# Side-chain swaps in a minibinder against UDP-2,3-diacylglucosamine diphosphatase

The target is UDP-2,3-diacylglucosamine diphosphatase from the Bacteroidota/Chlorobiota group.

Target sequence: MHIFFSDAHLGLGSREASREREHHVVRFLEEVGSQNPESIWIVGDLFDYWFEYRTVIPRQFVRTLGAIAQLSDAGIPIEYVIGNHDFGHRDFFESELGVRLHQDDVERELAGRRVLISHGDGKVLNDTGYLILKKVLRAKISNALWRWLHPDIGIGVAARASRKSRDHTTKKHYGGERPGEGDGLERFARQKVEEEGFDLVVMGHNHRPAVVEFDRGAYVNLGNWMGERRTYLELDQQHVELKEFK

Starting binder: MSRKILEIFYKAAATSIAALKFAVELTKKKSDDGDDDYAEDLIDDLYFFTEFFKEMYEIVKKRLEKADQ

All structures and binding outcomes here are computed, not measured.

## L20→M/D44→L

In the starting binder, our first reference, L20 rests against target L133 and V136, while D44 hydrogen-bonds to target T169. If both swaps are made, binding is predicted to be far poorer. The candidate has no reliable placement, so the contacts cannot say whether the reshaped hydrophobic side chain or the missing carboxylate is responsible.

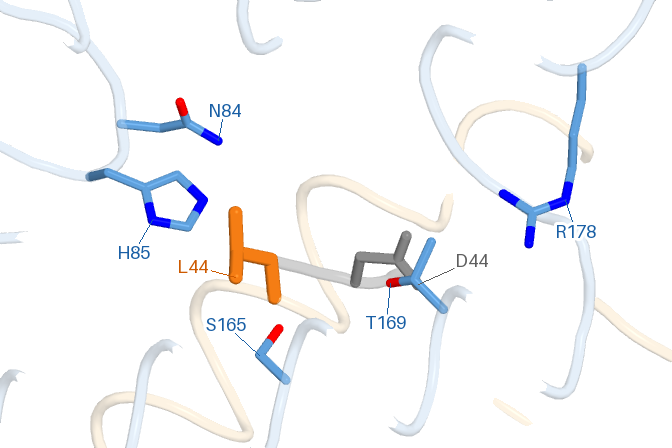
D44→L near target S165 and T169, with the old side chain gray, the new one orange and target residues blue. Here and below, any dashes link polar atoms that lie close in one sampled model; the text follows the consensus of the predictions, so the two can differ.

## A19→V/I43→V/F48→L

Binder A19 grazes target I132 and V136, I43 has no consistent partner, and F48 lies against target A158, A161 and S162. This variant is modelled as a severely compromised binder. Its position on the target is uncertain, and no single swap can be blamed.

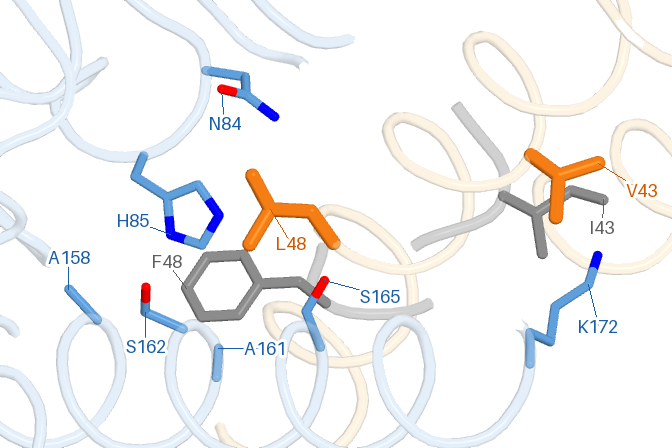
F48→L and I43→V, with target H85, A158, A161 and S162.

## F9→Y/F48→L

On the binder's first helix, F9 covers target I141, A144, L145 and W148; on the second, F48 meets target A158, A161 and S162. When these swaps enter the reference, predicted binding is essentially unchanged, and they are not kept.

Y9 retains the same partners, and L48 contacts target H85, A161, S162 and S165. Leucine seems an adequate filler here, which casts suspicion on the previous candidate's valines, alone or in combination.

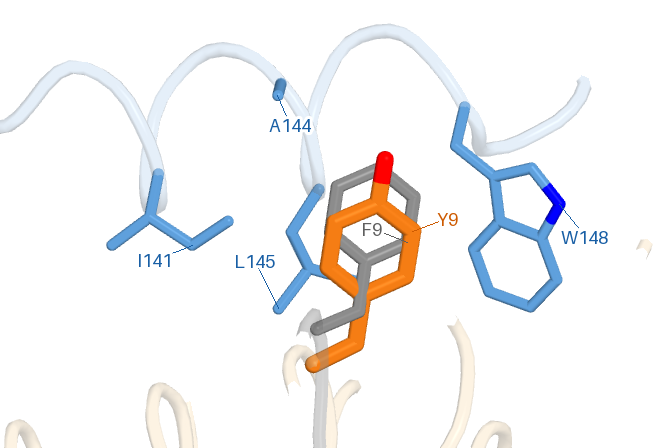
F9→Y beside target I141, A144, L145 and W148.

## F9→L/L42→Q/F48→Y

Binder F9 and F48 start with those same contacts, and L42 sits against target D127, G129 and Y130. With these swaps, binding is expected to be poorer.

L9 no longer reaches target A144, and Q42 trades its packing for a hydrogen bond to target D127. Y48 gains a backbone hydrogen bond with target S165, while neighbouring binder Y47 loses its contacts. The new polar bonds plausibly fail to repay the lost nonpolar packing.

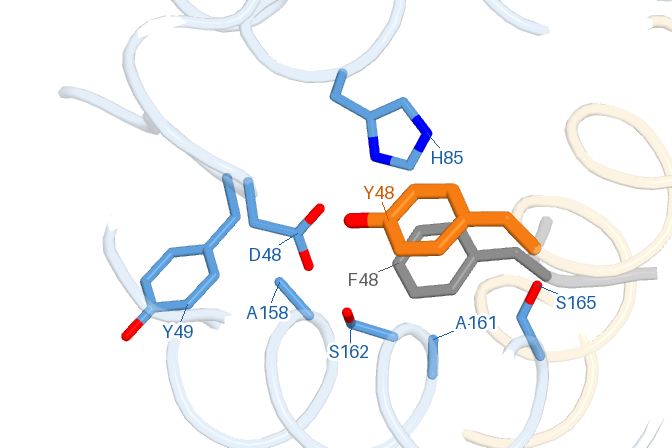
F48→Y among target H85, A161, S162 and S165.

## A19→Y/Y38→R/V60→M

Binder A19 skims target I132 and V136, and V60 touches target W148. Binder Y38 hydrogen-bonds to the backbone of target G122 and leans on V124 and H205. The variant comes out as a much weaker binder in the prediction.

No dependable complex emerges. Crowding at position 19 and loss of the Y38 ring are both possible causes.

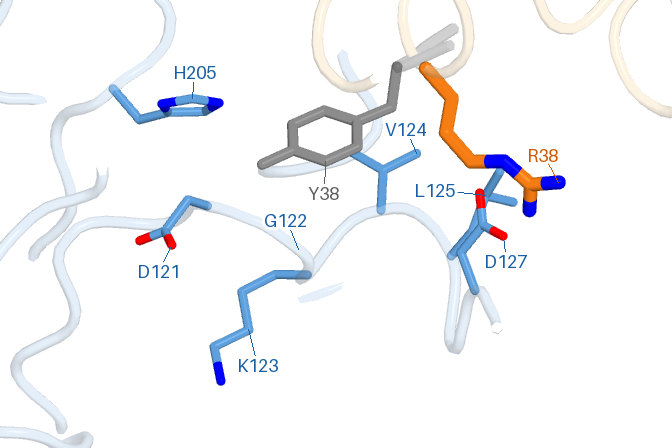
Y38→R laid onto the reference pose, near target G122, V124 and H205.

## L6→F/F9→L/L20→F

All three sit on the binder's first helix: L6 against target W148, F9 across the I141 to W148 patch, and L20 against target L133 and V136. When the swaps are introduced, predicted binding is greatly weakened. The model cannot settle on a pose, but since every replacement is hydrophobic, shape probably matters as well as greasiness.

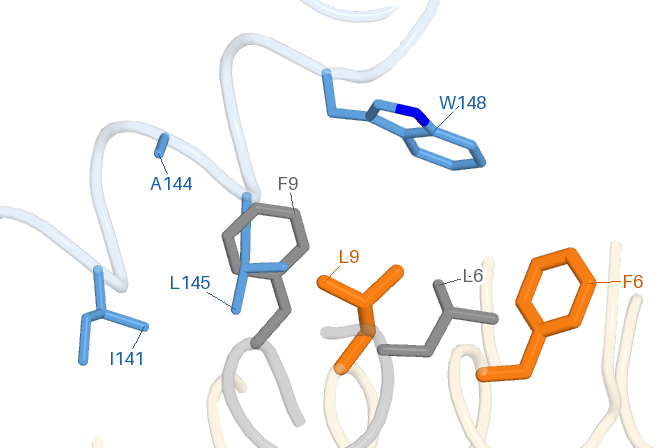
F9→L and L6→F, with target I141, A144, L145 and W148.

## A12→H/G34→R

Binder A12 touches target I141, while G34, in the loop between the helices, has no regular partner. If this pair is swapped, binding is predicted to be better, and the candidate becomes the reference.

H12 keeps target I141 and hydrogen-bonds to both the backbone and side chain of S142. R34 only brushes target V124 and L125. Histidine looks the likelier contributor, satisfying a polar group amid hydrophobic surface, though neither swap is tested alone.

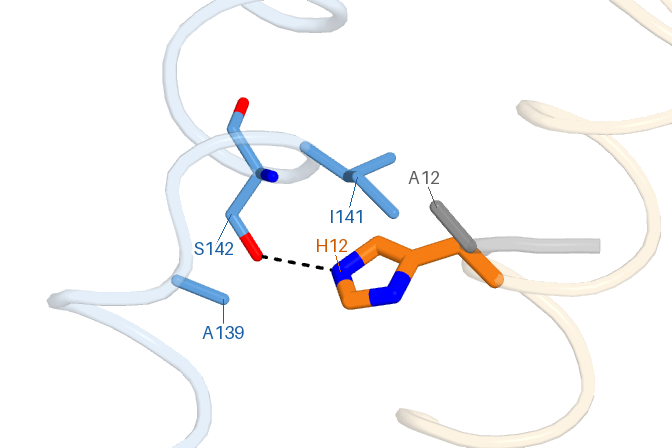
A12→H beside target A139, I141 and S142.

## D35→P/D41→N/Y47→N

Binder D35 has only glancing contact with target E181, as does D41 with target K172, H205, N206 and R208. Binder Y47 rests on target H168. The variant is modelled as equivalent to the reference and is not carried forward.

P35 has no lasting contact, N41 settles against target H205, and N47 grazes target S165. The old side chains apparently contribute little, or small effects cancel.

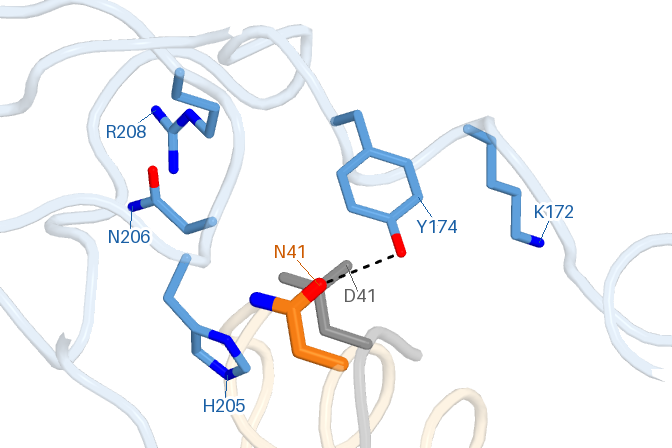
D41→N near target K172, H205, N206 and R208.

## L20→R/L42→Y/E51→M

Binder L20 contacts target L133 and V136, L42 meets target G129 and Y130, and E51 lies along target A161 and K164. When these swaps go in, computed binding falls sharply.

There is no trustworthy pose to inspect. A charge facing hydrophobic residues is a reasonable suspect, as is a bulky ring where leucine closely approaches a target glycine.

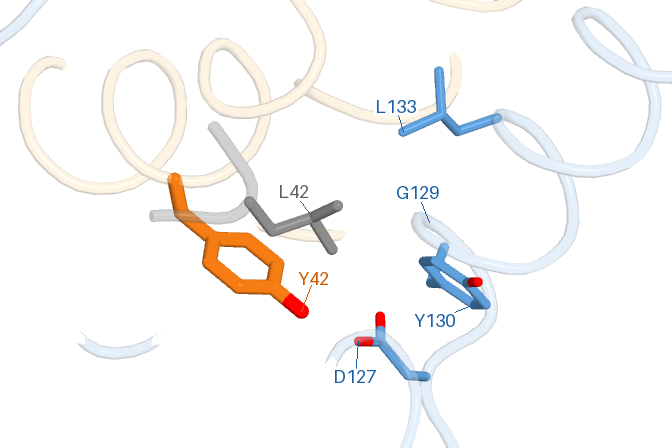
L42→Y laid onto the reference pose, with target D127, G129, Y130 and L133.

## A23→L/F48→V

Binder A23 fits against target G129 and I132, and F48 now touches target A161, S162 and S165. If both are replaced, binding is expected to be far poorer. The placement is unresolved; leucine may be too large for the alanine's space, or branched valine too short to stand in for the ring.

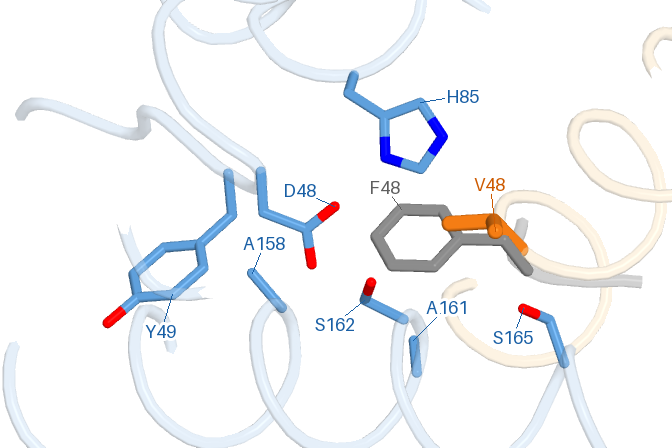
F48→V near target H85, A161, S162 and S165.

## L20→I/D45→A

Binder L20 spans target L133 and V136, and D45 hydrogen-bonds to N84 and H85 in a target loop. This variant is predicted to be a badly compromised binder.

I20 keeps only target L133, and A45 makes faint contacts without those hydrogen bonds. Losing a polar anchor is a likely cost, though the altered fit at position 20 may share the blame.

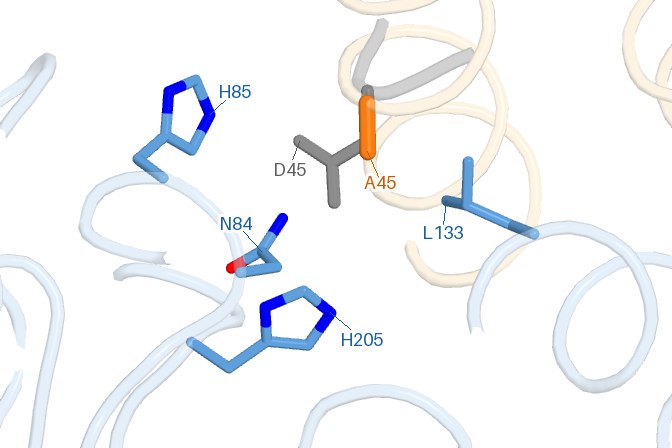
D45→A with target N84, H85, L133 and H205.

## H12→W/F53→I

Binder H12 touches target I141 and bonds to S142, while F53 nestles against target V136, S142 and W146. When this pair is introduced, modelled binding is much weaker.

W12 adds target A139 and still bonds to the S142 side chain, but loses the backbone bond. I53 scarcely reaches target V136. Both swaps seem to loosen the fit around target S142.

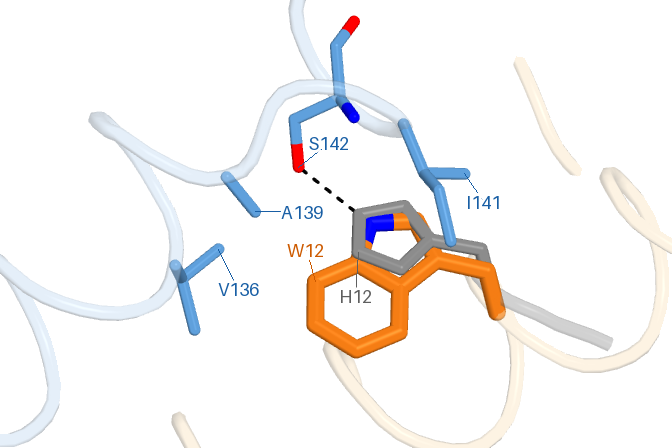
H12→W among target V136, A139, I141 and S142.

## F9→L/L20→F

Binder F9 covers target I141, A144, L145 and W148, and L20 sits on target L133 and V136. If these residues trade places, binding is predicted to be poorer.

F20 keeps the same partners, but L9 loses target I141 and A144. That suggests the broad patch needs an aromatic ring's reach, consistent with tyrosine being tolerated, although a cost from F20 cannot be excluded.

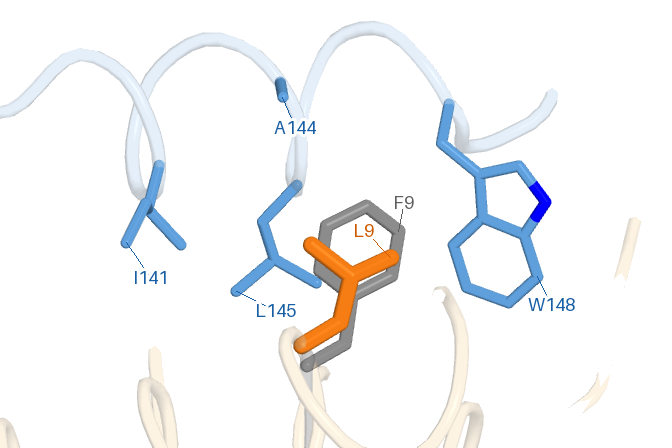
F9→L beside target I141, A144, L145 and W148.

## D41→N/E51→K/F52→I

Binder D41 lightly contacts target H205 and its surroundings, E51 lies along target A161 and K164, and F52 meets target W146, V157, A158 and A161. The variant is modelled as an improved binder and becomes the reference, retaining H12 and R34.

N41 hydrogen-bonds to the target H205 backbone, and I52 keeps all the ring's partners. K51 only skims target K164, whose salt bridge with binder E55 disappears. The amide's bond or a neater fit by isoleucine may outweigh that loss, but D41→N appeared earlier without a gain, so the credit belongs to the set.

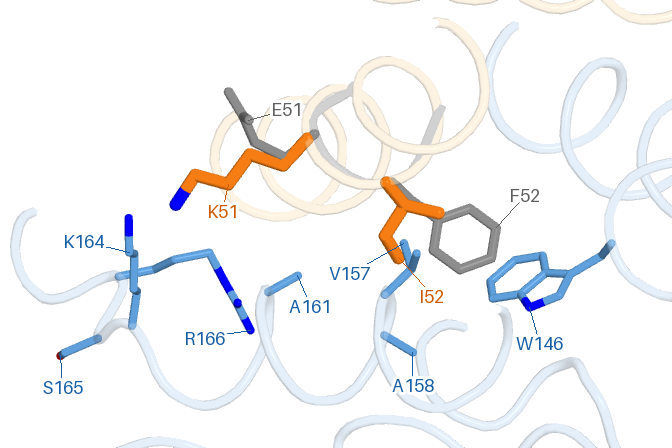
F52→I and E51→K, with target W146, V157, A158, A161 and K164.

## S16→I/F48→E

Binder S16 touches target V136, and F48 rests against target H85, A161 and S162. When these swaps enter the new reference, predicted binding is greatly weakened.

I16 keeps its partner, but the pose shifts and E48 forms a salt bridge with target R160. Despite other new polar contacts, binder Y38 loses target G122 and V124, and binder D37 loses target R208. The site that held phenylalanine probably cannot accommodate a carboxylate.

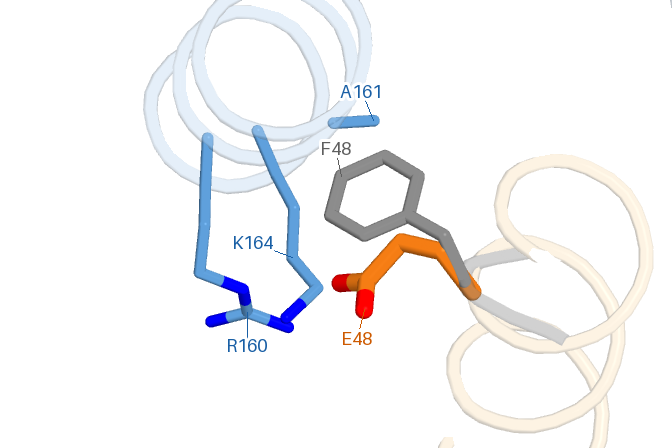
F48→E with the old binder laid onto the new pose, near target R160, A161 and K164.

## M1→P/Y47→N/M56→Q

Binder M1 touches target W148, Y47 now has no stable contact, and M56 sits among target L145, W146 and L149. If all three are swapped, binding is expected to be far poorer.

Neither P1 nor N47 engages the target steadily, and Q56 leaves the hydrophobic cluster for target V157. A polar amide is probably a poor substitute for methionine there.

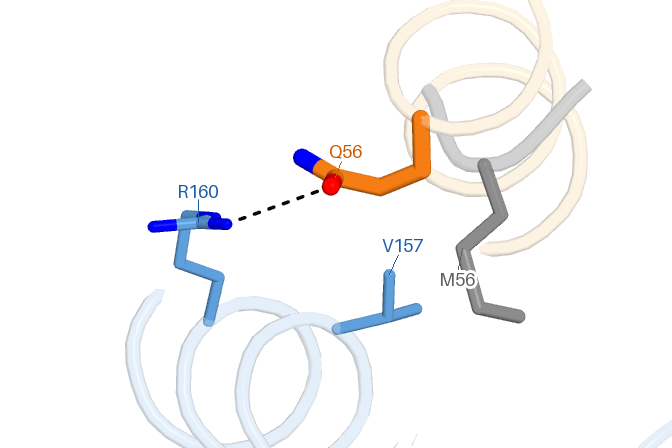
M56→Q with the old binder laid onto the new pose, near target V157 and R160.

## F9→Y/M56→Q

Binder F9 covers the target patch from I141 to W148, beside M56 on target L145, W146 and L149. This variant is predicted to be a compromised binder, so the reference stands.

Y9 holds its contacts, whereas Q56 loses target W146, and binder N41 loses its bond to target H205. Since Y9 was tolerated before, glutamine is again the likelier problem.

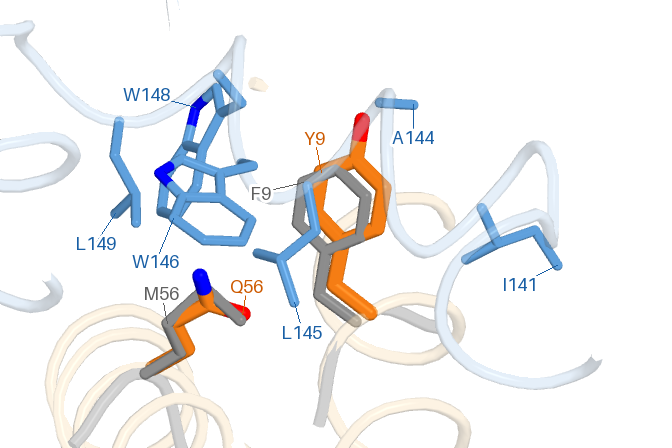
F9→Y and M56→Q, with target I141, L145, W146, W148 and L149.

## What this target wants from a binder

The best design carries A12→H/G34→R/D41→N/E51→K/F52→I. It is predicted to bind far better than the start, with a confidently modelled interface.

Final binder: MSRKILEIFYKHAATSIAALKFAVELTKKKSDDRDDDYAENLIDDLYFFTKIFKEMYEIVKKRLEKADQ

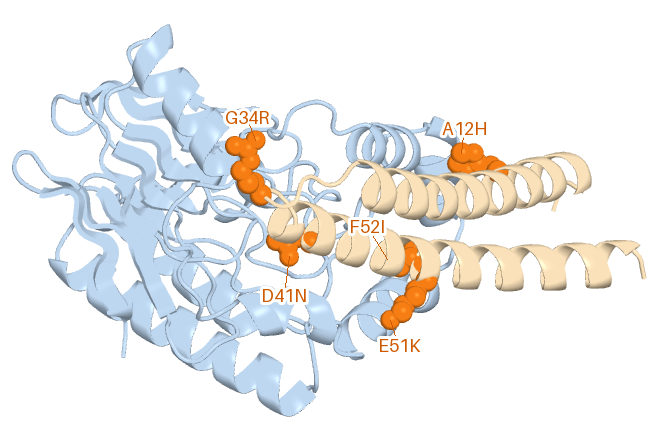
The final complex, with the target pale blue, the binder pale orange and side chains that differ from the start as orange spheres.

The predictions favor a closely fitted hydrophobic face. That means an aromatic ring at binder position 9 over target I141 to W148, leucine at 20 against target L133 and V136, phenylalanine at 53 near target V136, and methionine at 56 against target L145, W146 and L149. Binder position 48 accepts phenylalanine or, in one combination, leucine, and isoleucine serves at 52. Binder A23 and L42 appear best left alone opposite target G129.

They also favor well-placed hydrogen bonds: binder H12 to target S142, Y38 to the G122 backbone, N41 to the H205 backbone, and D45 to N84 and H85. In the final model, binder R34, D35 and D37 add salt bridges to target E181, R187 and R208 respectively, although R34 also lies near the like-charged R187.

Because the swaps come in groups, the cautions are inferences. The predictions disfavor charge at binder positions 20 and 48, a polar amide at 56, extra bulk at 19 and 23, smaller aliphatic side chains at 9 and 53, and removal of the hydrogen-bonding groups at 38 and 45.